Researcher: The target is a bacterial DUF4242 domain-containing protein: MDVSAVLIQLKPDVLENVEAWKEELNARKDEAIETLRVEGVHVESWFHLELEGNDYLIAYMRADDIAKAEQIGKASNFSIDQVHKQFKSNWMKVFPATLLVDLENKSDEVE

The starting minibinder is: GKTPVEIAADLMTHADFNRAMALIQRLIDENAGDSELAAALERLKQETIDAYLDVMDRETGIPIKTVNR

Predicted complex (target, then binder):
């Protein structure tokens, strides 16, 4: 299981583009989830926060193998993947986060 | 040497990029009945996105294109 998070600083004045992207993903949610299944991604979550007059996103992912998920995504012809790629034009800077601890509460108990 | 698409991307502002994407998409929609032309326009769309992200990656020093998605 791979776990990652990144902090993304947005360009100024792009929040309408973030809203449009969010609305498109929600409208095409089943298609988005299908790309996750194909890629072996278990969780993908996106957060927005404002800090000191700037807007940021946090992108969080849990996957079987993030490097493999990227390879599968590059071979994919899903049109929603083009939406993600174009959305990146709104980004200014990416700050990778270091995973400190990963706690998962699994309900499949050993007898 | 840079390709014409790469040269255009180097000169492009973010607003210029948004206008270019809207134009290319309109041309794709207007030519949906010509599958060969529509496919060529889809390739141009992808090349334009890639070139613009490459410019952004040079300016930021951290590869935006390689963030997983």

Modeller: All structures and outcomes here are computed predictions, with no binding measurements behind them.

Researcher: What does alanine in place of the binder's Gln46 do?

Modeller: Gln46, on helix 3, rests against the target's Gln82. The edit is predicted to improve binding, making this mutant the current lead. Alanine only grazes Gln82, so the longer side chain was probably dispensable, though the contacts don't explain the gain.

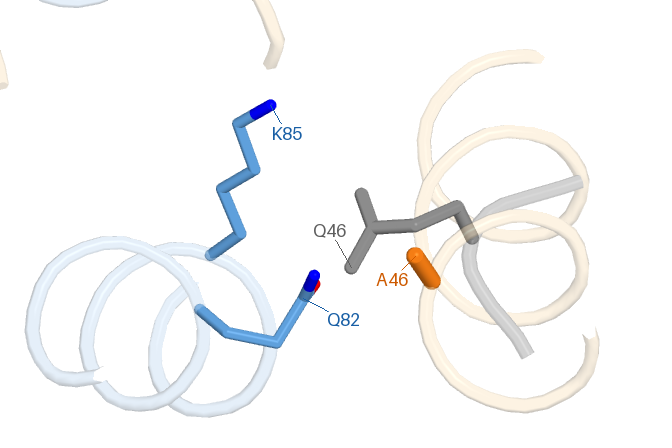
Alanine in place of Gln46 near target Gln82 and Lys85, with the old side chain gray, the new one orange and target residues blue. In every panel, a dashed line is a polar contact in that particular model; the discussion ignores those that don't recur across predictions.

Researcher: And glutamine in place of Ile62?

Modeller: This binder loop residue lies against the target's Lys93. The edit is predicted to impair binding severely, and the current lead stays. The mutant has no reliable placement on the target, so the cause is unclear.

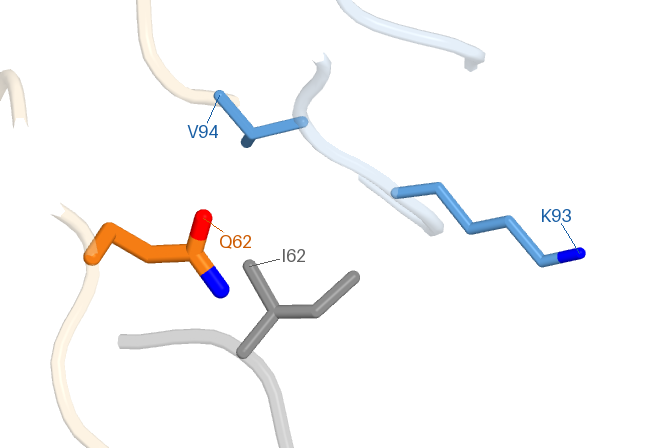
Glutamine in place of Ile62, overlaid on the earlier design's pose, with target Lys93 and Val94.

Researcher: What about leucine in place of Val67 together with isoleucine in place of Asn68?

Modeller: In the binder's loop, Val67 touches target Trp91 and Val94, and its backbone hydrogen-bonds to Lys88. Asn68 meets target Met61 and Glu70. The pair is predicted to improve binding, and both edits carry forward. Leu67 loses Trp91, while Ile68 reaches target Val6, Trp46, Ala59 and Trp91 and makes a backbone hydrogen bond to Glu70. Covering that hydrophobic patch may help, but this mutant cannot separate the edits.

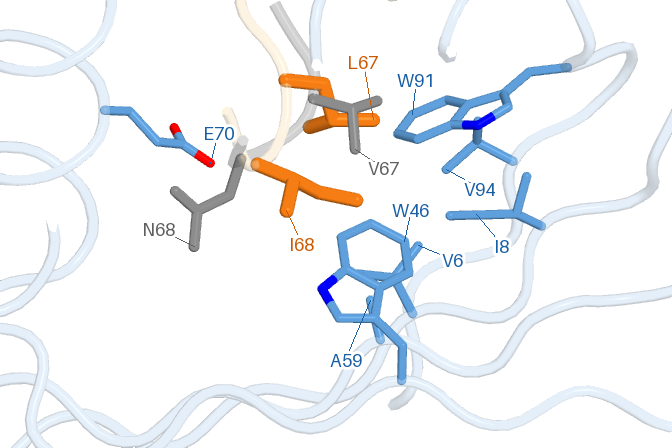
Leucine in place of Val67 and isoleucine in place of Asn68, with target Val6, Trp46, Ala59, Trp91 and Val94.

Researcher: How does glutamine in place of Ile62 fare with that loop?

Modeller: Ile62 now touches the target's Val94. Again the edit is predicted to impair binding greatly, so isoleucine stays. Losing a nonpolar contact might matter in this background, but there is no dependable pose to check.

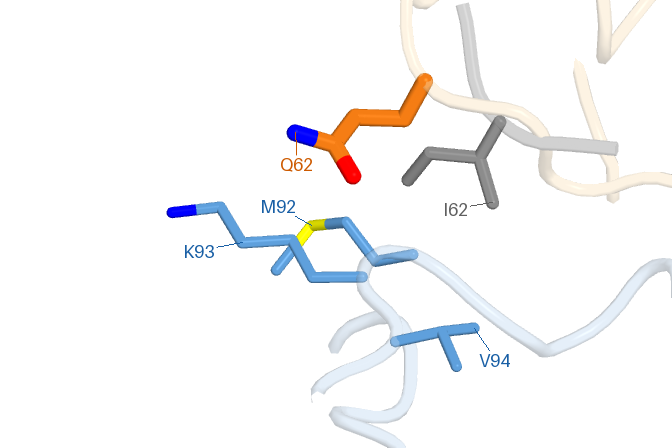
Glutamine in place of Ile62, laid onto the earlier pose beside target Met92, Lys93 and Val94.

Researcher: Lysine in place of Asp50?

Modeller: Asp50, on binder helix 3, forms a salt bridge with the target's Lys85. Reversing the charge is predicted to impair binding sharply, and the edit is dropped. No convincing complex emerges. Plausibly, repulsion between the lysines replaces an attraction.

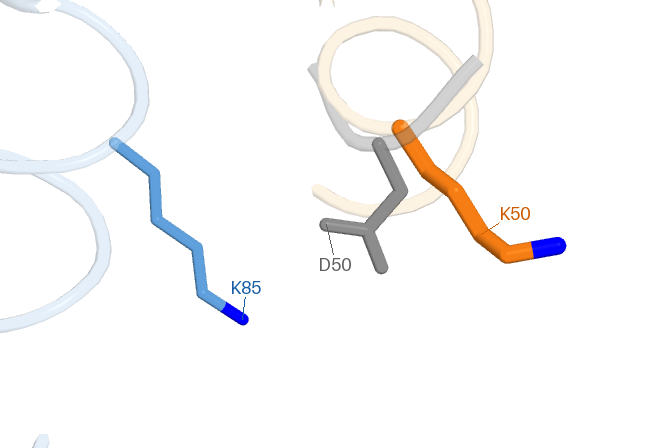
Lysine in place of Asp50, superimposed on the earlier pose, with target Lys85.

Researcher: What happens with serine in place of Thr66?

Modeller: Thr66, in the binder's loop, leans on the target's Lys74. Predicted binding is essentially unchanged, and the current lead keeps threonine. Serine just brushes target Glu70 and Lys88, while binder Arg69 trades target His84 for Leu36 and Met61. Threonine's extra methyl group seems to matter little.

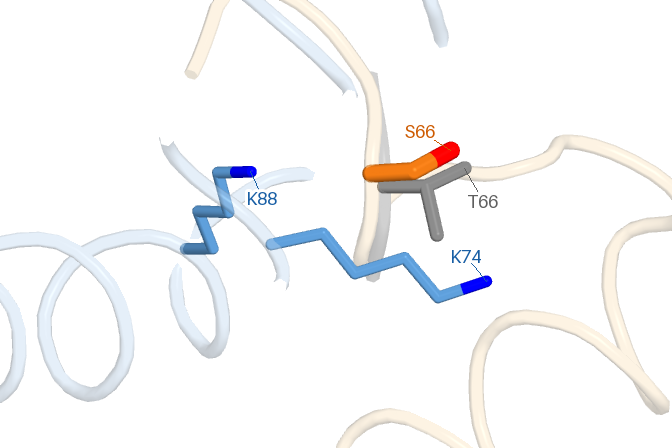
Serine in place of Thr66, with target Lys74 and Lys88.

Researcher: And tryptophan in place of Ile64?

Modeller: This binder loop residue nestles against target Lys88 and Trp91, with a backbone hydrogen bond to Lys88. Tryptophan is predicted to impair binding heavily and is not kept. The binder cannot be placed with confidence; the rigid indole may be too bulky here.

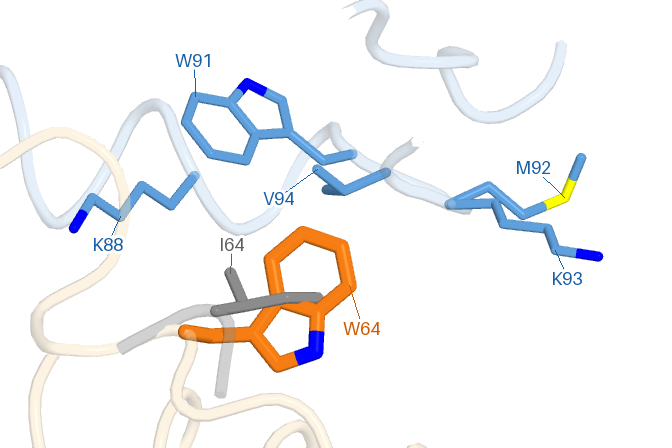
Tryptophan in place of Ile64, with target Lys88, Trp91, Met92, Lys93 and Val94.

Researcher: Tyrosine in place of Leu53?

Modeller: Leu53, on binder helix 3, lies against target Lys85 and Lys88. The edit is predicted to impair binding severely, so leucine remains. No trustworthy pose results. Lysine's hydrocarbon stem offers a nonpolar surface, which may suit leucine better than a large ring bearing a hydroxyl.

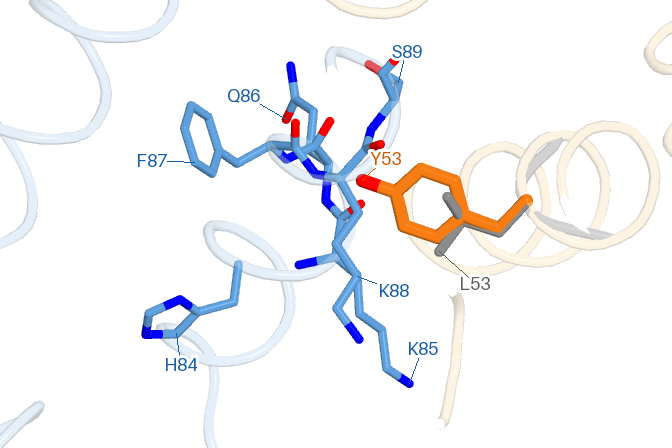
Tyrosine in place of Leu53, overlaid on the earlier pose, with target His84 through Ser89.

Researcher: What about phenylalanine in place of Ile68?

Modeller: The binder's Ile68 touches target Val6, Trp46, Ala59 and Trp91, and its backbone bonds to Glu70. Phenylalanine is predicted to improve binding and joins the current lead. It gives up Trp91 but adds target Ser4, Tyr60 and Met61, plus a backbone hydrogen bond to His84. The broad ring probably fills this largely hydrophobic site more fully.

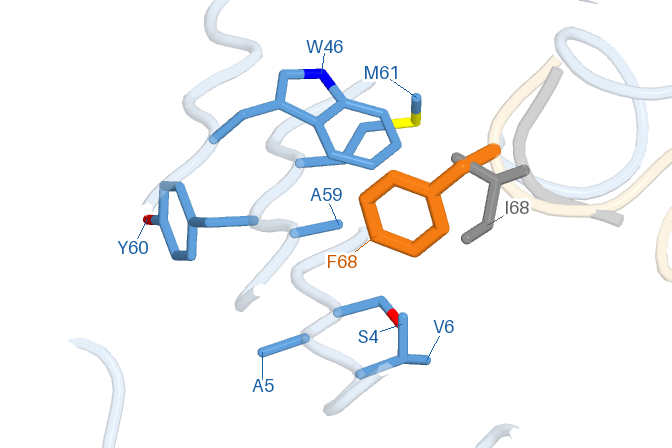
Phenylalanine in place of Ile68, with target Ser4, Val6, Trp46, Ala59, Tyr60 and Met61.

Researcher: Suppose the binder has proline in place of Ser35, lysine in place of Val55 and glutamine in place of Ile62?

Modeller: Ser35 and Val55, on helix 3, make no lasting contact with the target, while Ile62 touches its Lys93 and Val94. The combination is predicted to improve binding, and all three edits carry forward. Gln62 keeps those contacts and hydrogen-bonds to Val94's backbone; Pro35 and Lys55 stay off the interface. Glutamine alone fared badly earlier, so its effect apparently depends on context, perhaps Phe68 or the accompanying edits. No single edit can take the credit.

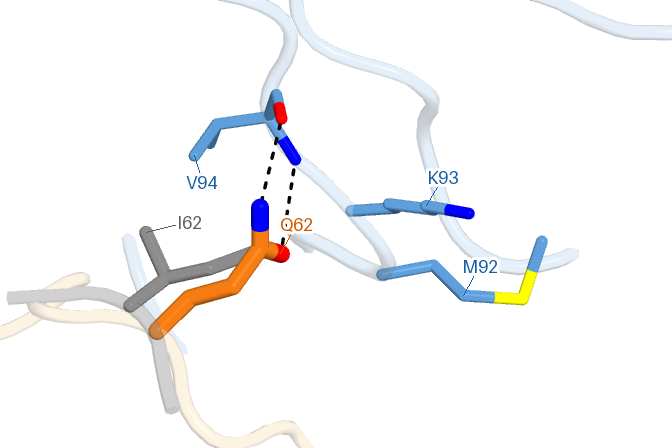
Glutamine in place of Ile62, with target Met92, Lys93 and Val94.

Researcher: Then valine in place of Gln62?

Modeller: The binder's Gln62 has that hydrogen bond and touches target Lys93 and Val94. Valine is predicted to impair binding, so glutamine stays. Valine still meets Val94 but loses Lys93 and the bond, suggesting that reach and a polar tip are useful in this background.

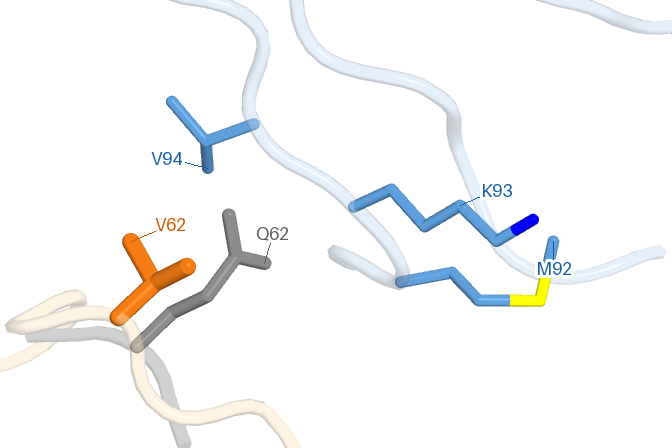
Valine in place of Gln62, with target Met92, Lys93 and Val94.

Researcher: And valine in place of Leu67?

Modeller: The binder's Leu67 contacts target Val6 and Val94, with a backbone hydrogen bond to Lys88. Returning to valine is predicted to improve binding, and this mutant becomes the current lead. Valine holds those contacts and regains target Trp91, while binder Pro63 and Ile64 pick up target Val94 and Met92, respectively. The shorter side chain may let the loop settle better, which suggests the earlier paired gain came from position 68.

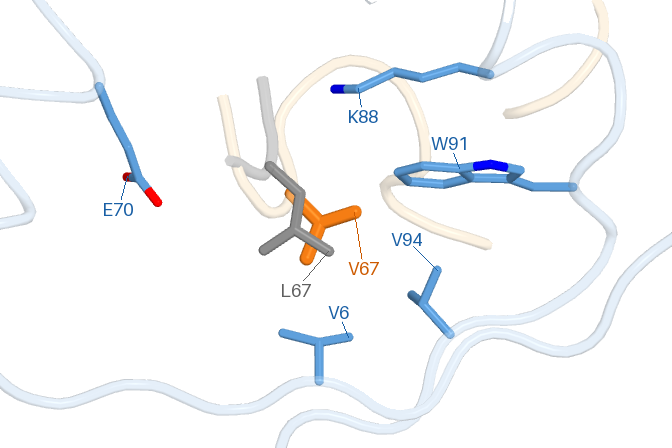
Valine in place of Leu67, with target Val6, Glu70, Lys88, Trp91 and Val94.

Researcher: What of asparagine in place of Met56, asparagine in place of Ile64 and aspartate in place of Val67?

Modeller: Met56, on binder helix 3, touches target Ser89. Ile64 meets target Lys88, Trp91 and Met92, and Val67 meets target Val6, Trp91 and Val94. Together the edits are predicted to impair binding greatly, and none is kept. Asn56 hydrogen-bonds to target Lys11 and Trp91's backbone, and Asp67 forms a salt bridge with Lys88. However, positions 64 and 67 lose their backbone bonds to Lys88 and much of their nonpolar contact. The new polar interactions probably cannot make up for that, though each edit's share is unknown.

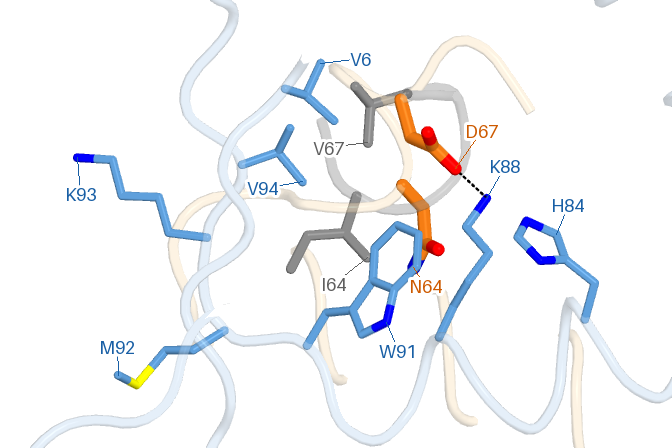
Asparagine in place of Ile64 and aspartate in place of Val67, with target Val6, Lys88, Trp91, Met92 and Val94.

Researcher: Methionine in place of Phe17?

Modeller: Phe17, on binder helix 2, covers target Gln86 and Ser89. The edit is predicted to impair binding and is set aside. Methionine hardly reaches either residue, and binder His14 no longer rests against target Lys11. A flat ring likely covers this helical surface better than a flexible chain.

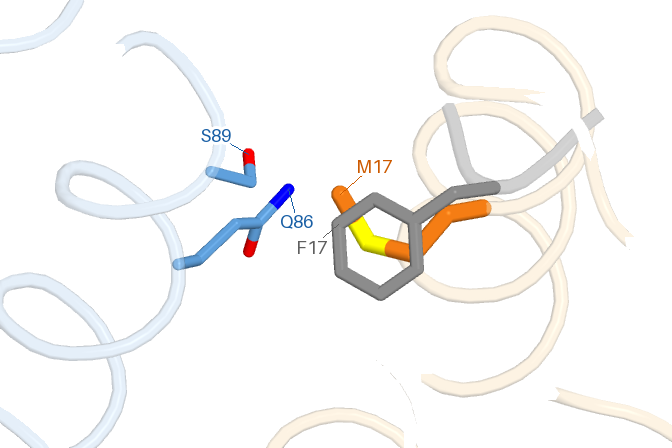
Methionine in place of Phe17, with target Gln86 and Ser89.

Researcher: How about methionine in place of Ile64?

Modeller: The binder's Ile64 sits against target Lys88, Trp91 and Met92. Methionine is predicted to impair binding, leaving the current lead unchanged. It retains the backbone bond to Lys88 but shifts its packing from there to target Val94, which binder Val67 stops touching. Compact, branched isoleucine seems to fit better, so hydrophobicity alone may not suffice.

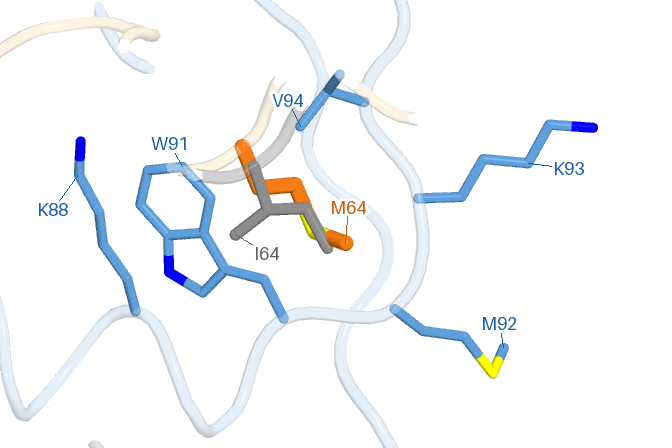
Methionine in place of Ile64, with target Lys88, Trp91, Met92 and Val94.

Researcher: And lysine in place of Asp50 with aspartate in place of Leu53?

Modeller: In the current lead, Asp50 only skims target Lys85, while Leu53 lies against target Lys85 and Lys88. The pair is predicted to impair binding severely and is dropped. No reliable complex is modelled. Aspartate could in principle pair with those lysines, but it removes nonpolar surface, and Lys50 may repel them. Lys50 alone was already very unfavorable, so aspartate's part is uncertain.

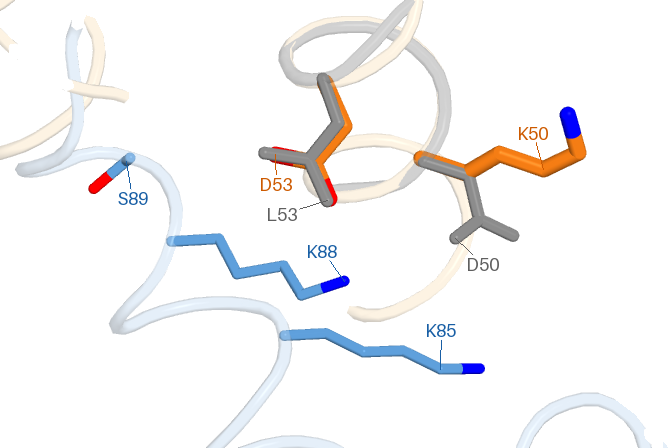
Lysine in place of Asp50 and aspartate in place of Leu53, laid onto the earlier pose with target Lys85, Lys88 and Ser89.

Researcher: Which design ranks best overall?

Modeller: The one with Pro35, Ala46, Lys55, Gln62 and Phe68. It is predicted to bind far better than the start, with a confidently modelled interface: GKTPVEIAADLMTHADFNRAMALIQRLIDENAGDPELAAALERLKAETIDAYLDKMDRETGQPIKTVFR

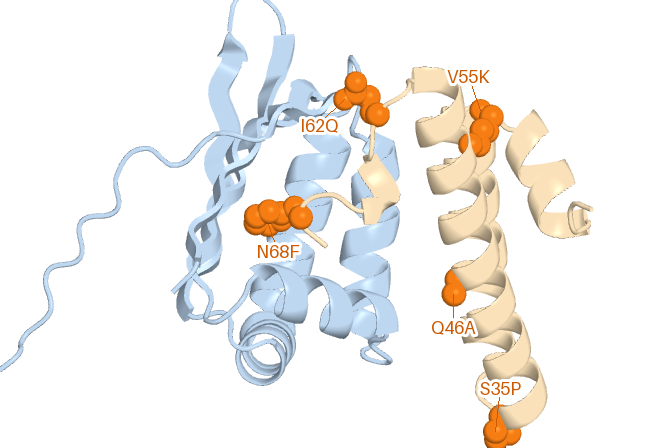
The final complex, with the target pale blue, the binder pale orange and side chains that differ from the start as orange spheres.

Researcher: So what does this target want from a binder?

Modeller: The predictions favor helices that cover the target's Lys85 to Asn90 stretch, with an aromatic ring at binder position 17, leucine at 53 and aspartate over lysine at 50. Binder His14, Met21, Ile49, Tyr52 and Met56 complete that face, and alanine suffices at 46.

In the binder's loop, they favor compact, branched Ile64 and Val67 against target Trp91, backbone hydrogen bonds to target Lys88, and Phe68 against target Trp46, Ala59, Tyr60 and Met61. Binder Arg69 forms salt bridges with target Glu39 and Glu44, though no edit tests it. Glutamine at 62 can bond to the target's backbone, but is favored only in the later background.

They disfavor lysine at binder position 50, large aromatics at 53 or 64, methionine at 17 or 64, and making 56, 64 and 67 polar together.